The target was a Terrabacteria group protein with a ribosomal protein eL8/eL30/eS12/Gadd45 domain: MNDWLKHLGLAHRAGKVVTGEDNIIYHIRAKKVELVIVASDASDNTKKKYFDKCAFYGIQCIEYGMIQDVSHAIGKANRVAVGITDTGFAKGLIAKILK

The starting design was an 84-residue minibinder: NNMTVEDAKLKIRLFLIDIKVHVRRAKKGEKSEESYEGMIKFAKRILRLAKKFGLEGFPAAKEVKKQKKILEKYLKKVRKEKNQ

The site on the target comprised helical residues D44, K47, K48, F51, D52, A55 and F56, a loop at G58, I59 and Q60, strand residues C61 and I62, and a further helical patch of K91, I94, A95 and L98. The binder faced it with its first two helices and the loop between them. All structures and outcomes here were computed, and none was checked by experiment. Each mutant was made from and compared with the best design so far, the template, which was initially the starting design.

The first mutant combined S35->T and F42->M in the binder's second helix. S35 had hydrogen bonded to target D52 and rested against it, while F42 lay across the target's G58, I59 and Q60. The pair was disfavored by the calculation. T35 kept the hydrogen bond but not the packing, and M42 no longer reached I59. A flexible methionine may cover this loop less well than a flat ring, though either mutation could have been responsible.

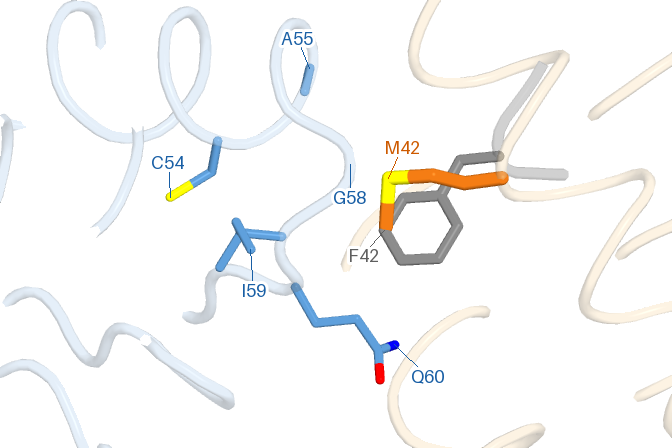
F42->M beside target G58, I59 and Q60, with the old side chain in gray, the new one in orange and target residues in blue. Dashes in these pictures mark polar contacts in a single prediction; the text goes by what most predictions agree on, which may be fewer bonds.

S35->T was next paired with R13->E, in the first helix. R13 had leaned on target L98 and hydrogen bonded to its backbone. This mutant was predicted to be neutral, and the template stayed. T35 preserved both kinds of contact with D52, whereas E13 only grazed L98, and binder L10 lost target A95. The arginine's hydrogen bond seemed dispensable in this setting.

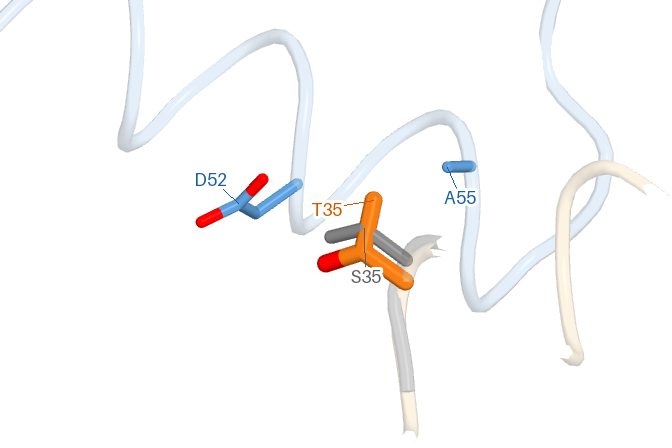
S35->T, shown with target D52 and A55.

R13->E, again replacing the arginine at target L98, was then joined by N83->K, at a third-helix position with no lasting target contact. The mutant scored below the template. E13 still touched L98 but lacked the hydrogen bond, as expected of a carboxylate that cannot donate one, and K83 stayed clear of the target. The contacts did not explain why this pair fared worse than the previous one.

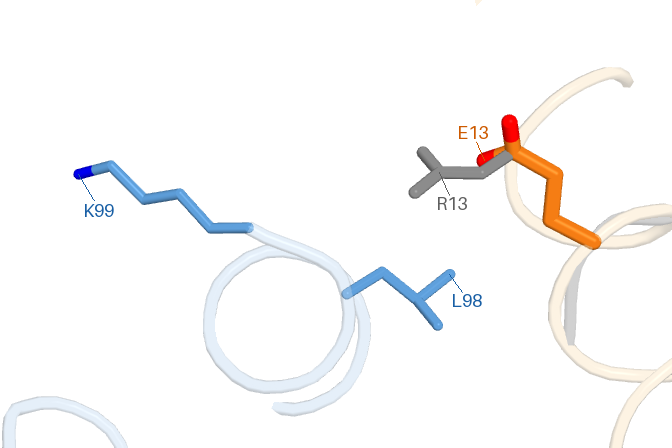
R13->E near target L98 and K99.

S35->Y put an aromatic ring in place of the serine bonded to target D52. The modelled interaction got much weaker, and the binder could not be placed reliably. The second helix probably sat too close to the target here to admit so large a side chain.

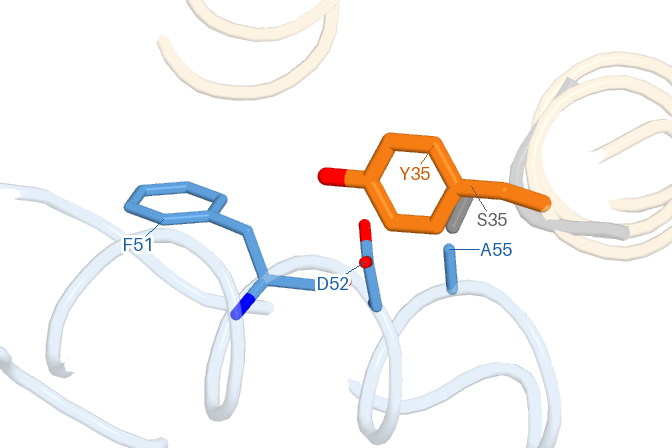
S35->Y laid onto the template's pose, with target F51, D52 and A55.

K11->S and S35->A were introduced together. K11, in the first helix, had hydrogen bonded to target Q60 through its own backbone, and S35 was the partner of target D52. The calculation favored this mutant, which became the template. S11 kept the backbone bond, and A35 sat against D52 without a hydrogen bond. Elsewhere, binder F15 came to rest on target Q60, and binder E30 on target K48. Smaller side chains may have let the surfaces settle together, but neither mutation could be credited alone.

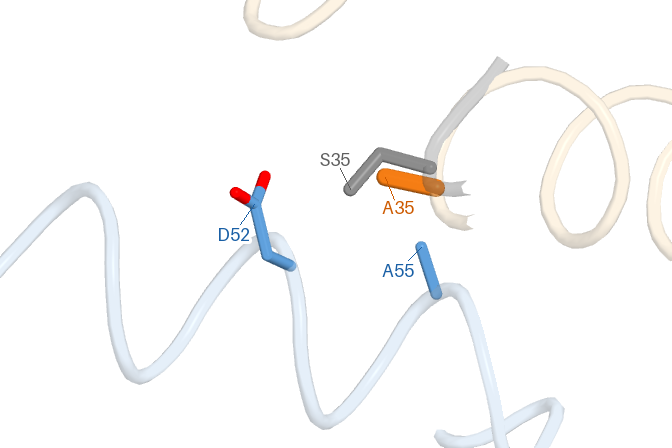
S35->A next to target D52 and A55.

A35->L enlarged the alanine that now lay against target D52. It was predicted to be strongly deleterious, and no dependable binding mode emerged. Together with the tyrosine result, this suggested a tight space that could take alanine, serine or threonine but little more.

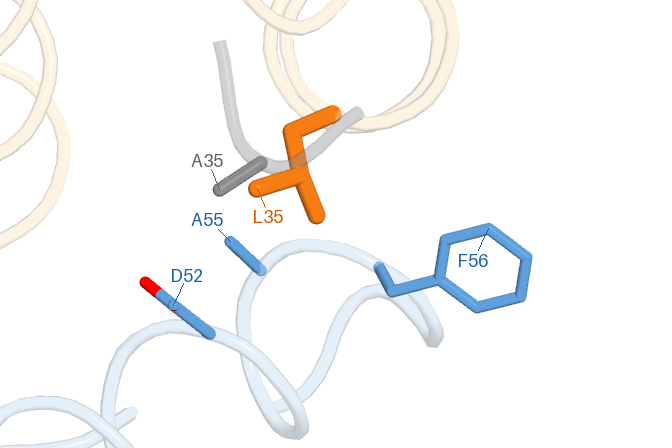
A35->L among target D52, A55 and F56.

F15->M replaced the first-helix ring that rested on target Q60. This mutant scored far below the template. M15 made no persistent contact with the target, and binder E30 came away from target K48. The rigid ring may have supported Q60, or the binder's own helix packing, in a way methionine could not.

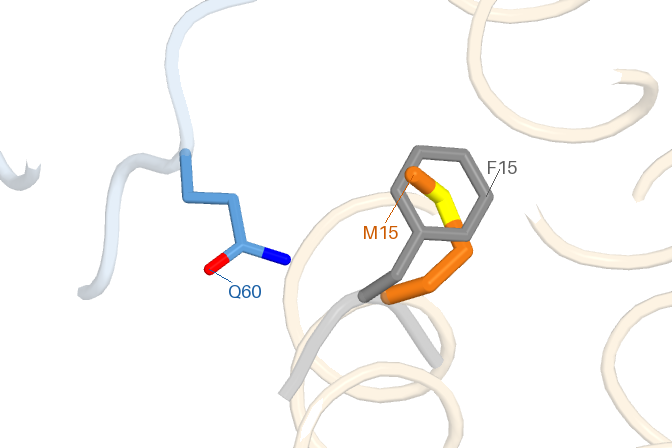
F15->M alongside target Q60.

Another mutant carried R13->E and R25->H, at opposite ends of the first helix. R13 had held target L98, while R25 formed a salt bridge with target D44 and lay along K48. It was predicted to bind far more weakly, with no trustworthy placement. R13->E had appeared in milder outcomes, so suspicion fell on the short, mostly neutral histidine, a poor substitute in a salt bridge. R25->H was not tested alone, however.

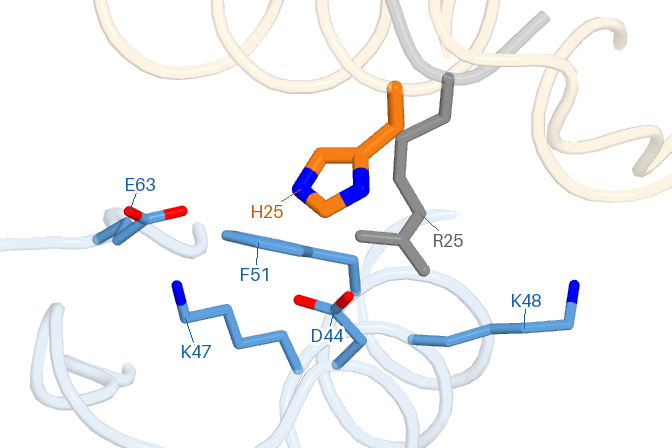
R25->H with target D44, K47, K48, F51 and E63.

F15->P exchanged the ring against target Q60 for proline. The calculation strongly disfavored it and found no convincing complex. Besides removing the ring, proline lacks the amide hydrogen that a helix needs, so it probably distorted the first helix in the middle of the binding face.

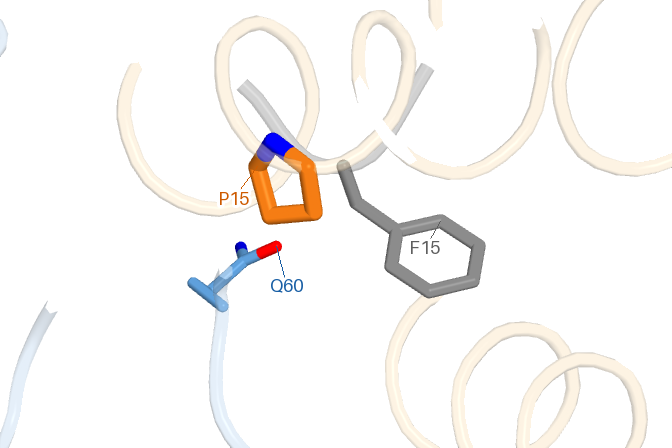
F15->P laid onto the template's pose, near target Q60.

R13->V was combined with E34->W. R13 had engaged the side chain and backbone of target L98, and E34, in the second helix, had touched target F56. The modelled interaction weakened greatly. V13 kept the packing but not the hydrogen bond, W34 spread over target D52, K53 and F56, and binder L10 lost target I94. The bulky indole may have shifted the binder, or valine may have suited the first helix poorly; the broader contact at 34 did not rescue the pair.

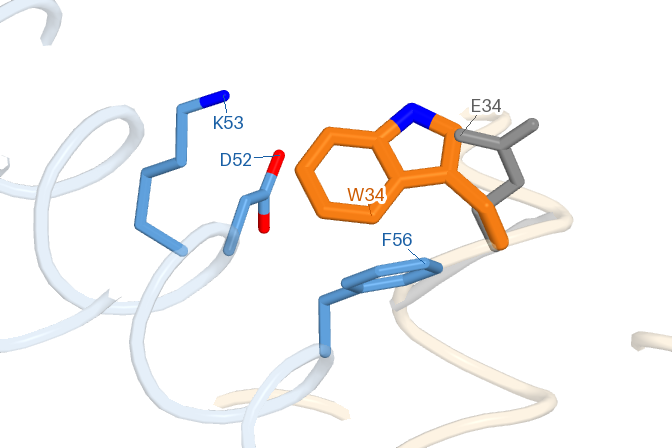
E34->W by target D52, K53 and F56.

L14->T came with A35->R. L14, in the first helix, had nestled among target Q60, I62 and I94, and A35 abutted target D52. The combination was predicted to be severely deleterious, and the binder's position was left unresolved. Although arginine could in principle pair with D52, the earlier large residues at 35 suggested that it would not fit. The threonine's share remained unknown.

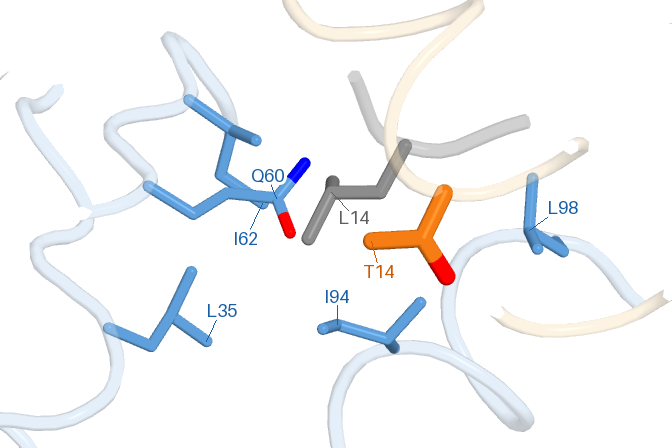
L14->T surrounded by the target's L35, Q60, I62, I94 and L98.

S32->K and F42->N altered the binder's connecting loop and second helix. S32 had hydrogen bonded to target K48, and F42 covered the target's G58, I59 and Q60. The mutant scored far below the template and yielded no reliable model of the complex. Lysine would bring a positive charge toward K48, and asparagine would remove a broad nonpolar face, so either was a plausible cause.

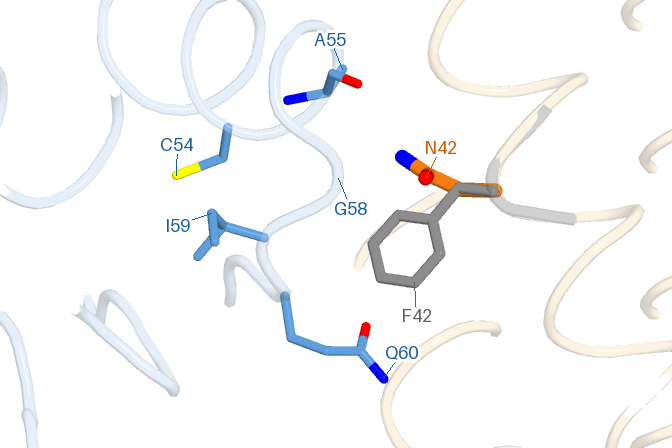
F42->N laid onto the template's pose, with target C54, A55, G58, I59 and Q60.

F42->Y added just a hydroxyl to the ring lying over target G58, I59 and Q60. Predicted binding became much weaker. Y42 hydrogen bonded to Q60 but left I59. Binder S11 and F15 both lost their hold on Q60, and binder R45 lost a hydrogen bond to the backbone of target G58. The hydroxyl apparently rearranged the contacts around this loop at a cost that its own bond could not repay.

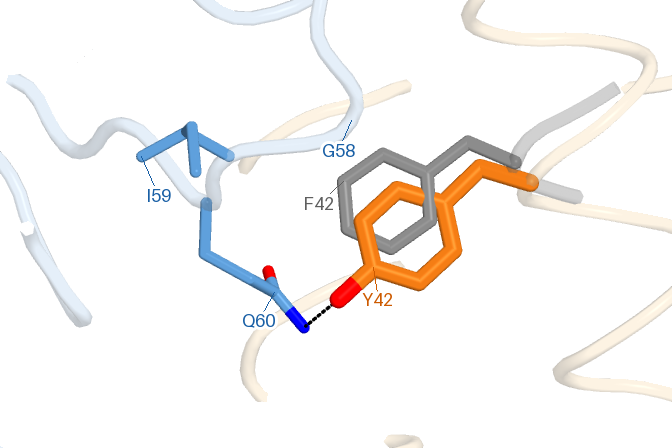
F42->Y at target G58, I59 and Q60.

L14->A trimmed the leucine that sat among target Q60, I62 and I94. The modelled interaction got stronger, and this mutant became the template, retaining S11 and A35. A14 gave up I62 but still touched I94, and its backbone now hydrogen bonded to Q60. The backbone of binder F15 did likewise, while the S11 bond and F15's packing against Q60 disappeared. Binder D18 also gained contact with target F51. Most likely the leucine had held the first helix slightly away, and alanine let Q60 reach the main chain here.

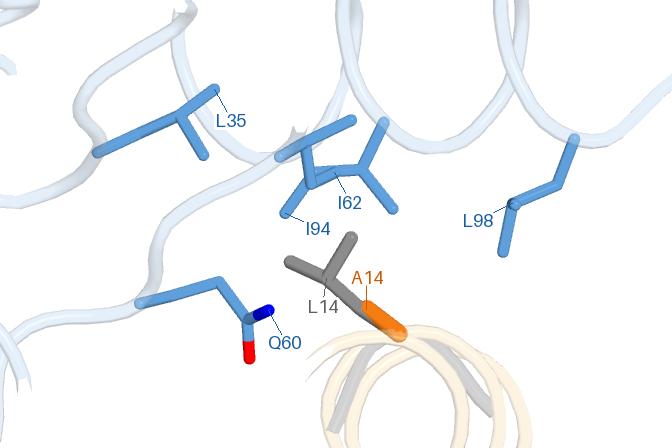
L14->A with the target's L35, Q60, I62, I94 and L98.

G38->H introduced a side chain where the second helix had only brushed target A55 and F56. It was heavily disfavored by the calculation. H38 pressed against both residues and hydrogen bonded to the F56 backbone, and binder I17 reached target L98. However, binder D18 lost target F51, H22 lost its bond to the F51 backbone, and R25 lost its salt bridge with target D44. The histidine seemed to act as a wedge, tilting the first helix off its partners.

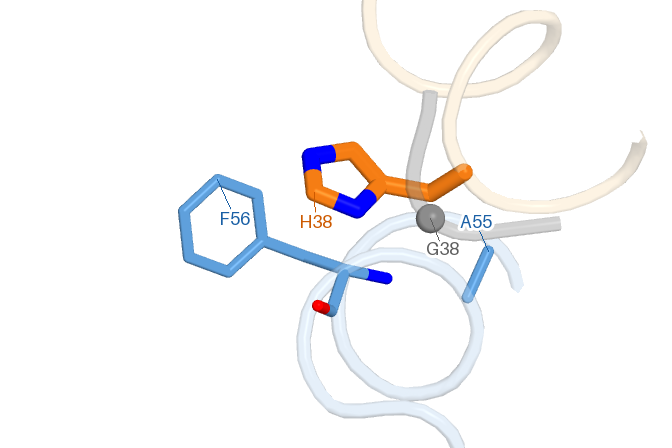
G38->H facing target A55 and F56.

F42->I substituted a branched aliphatic residue for the ring spanning target G58, I59 and Q60. This mutant was predicted to bind much more weakly. I42 reached only G58. The hydrogen bonds from binder F15 to Q60 and from binder R45 to G58 were lost, as was the contact of binder E30 with target K48. Hydrophobicity alone was apparently insufficient without the ring's reach and shape.

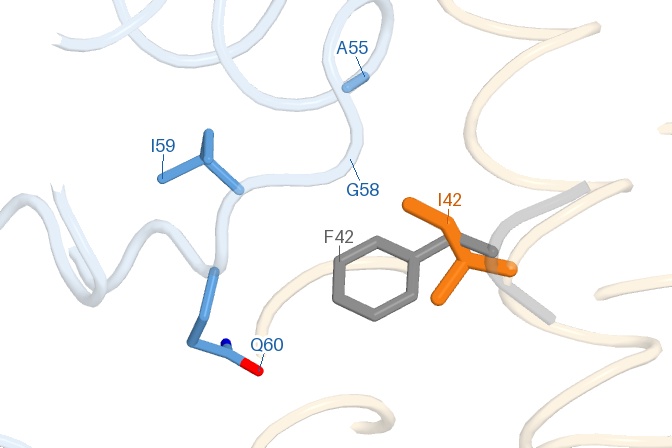
F42->I with target A55, G58, I59 and Q60.

E34->M removed the charge from the binder residue touching target F56. The score was essentially unchanged, so the template kept its glutamate. M34 lay against F56 as E34 had, suggesting that this contact needed only a flexible chain, whether charged or not.

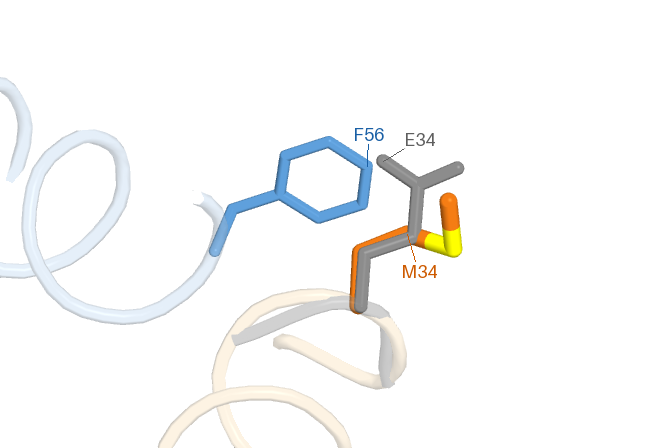
E34->M beside target F56.

S32->N was paired with F42->L. In this template S32 hydrogen bonded to both K48 and D52 of the target, and F42 still spanned its G58, I59 and Q60. The pair was predicted to be highly deleterious. N32 kept only the bond to D52, L42 touched only G58, and binder F15 and R45 lost their hydrogen bonds to Q60 and G58. The resemblance to the isoleucine mutant pointed toward position 42, although N32 may have contributed.

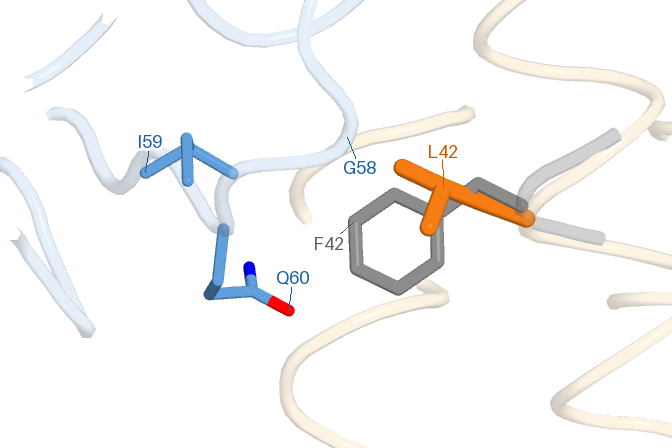
F42->L near target G58, I59 and Q60.

The best design overall carried K11->S, L14->A and S35->A. It scored far above the starting design, and its interface was predicted with confidence: NNMTVEDAKLSIRAFLIDIKVHVRRAKKGEKSEEAYEGMIKFAKRILRLAKKFGLEGFPAAKEVKKQKKILEKYLKKVRKEKNQ

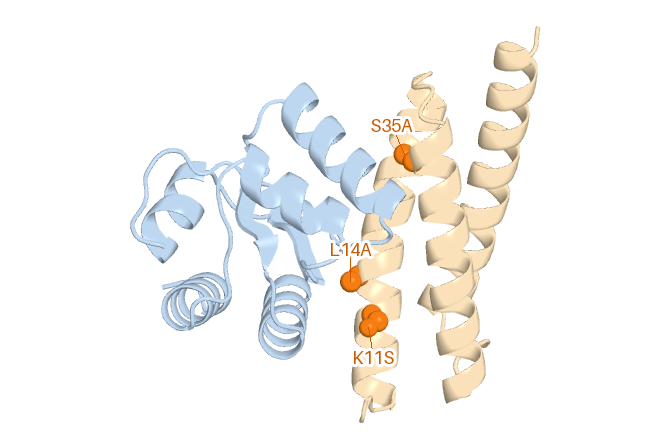
The final complex, with the target in pale blue, the binder in pale orange and the side chains that differ from the start as orange spheres.

Against this target, the predictions favored a close fit centered on the loop from G58 to Q60. On the binder, that meant phenylalanine at 42 to cover the loop, phenylalanine at 15, and alanine at 14, with the backbone of 14 and 15 bonding to Q60 and R45 bonding to G58. They also favored small residues facing target D52, A55 and F56: alanine at 35, which arrived together with serine at 11, and glycine at 38.

Around this center, the favored model kept binder R25 paired with target D44, and binder S32 bonded to target K48 and D52. Binder D18, V21 and H22 gathered around target F51, while binder D7 and L10 met the helix running from target K91 to L98, though none of these five was varied. Position 34 accepted glutamate or methionine, and the evidence on R13 was mixed. The predictions argued against bulk at 35 or 38, proline in the first helix, and replacing either phenylalanine, even with a close relative. A new local contact was no advantage when it came with the loss of the bonds around Q60 or of the contacts with F51 and D44.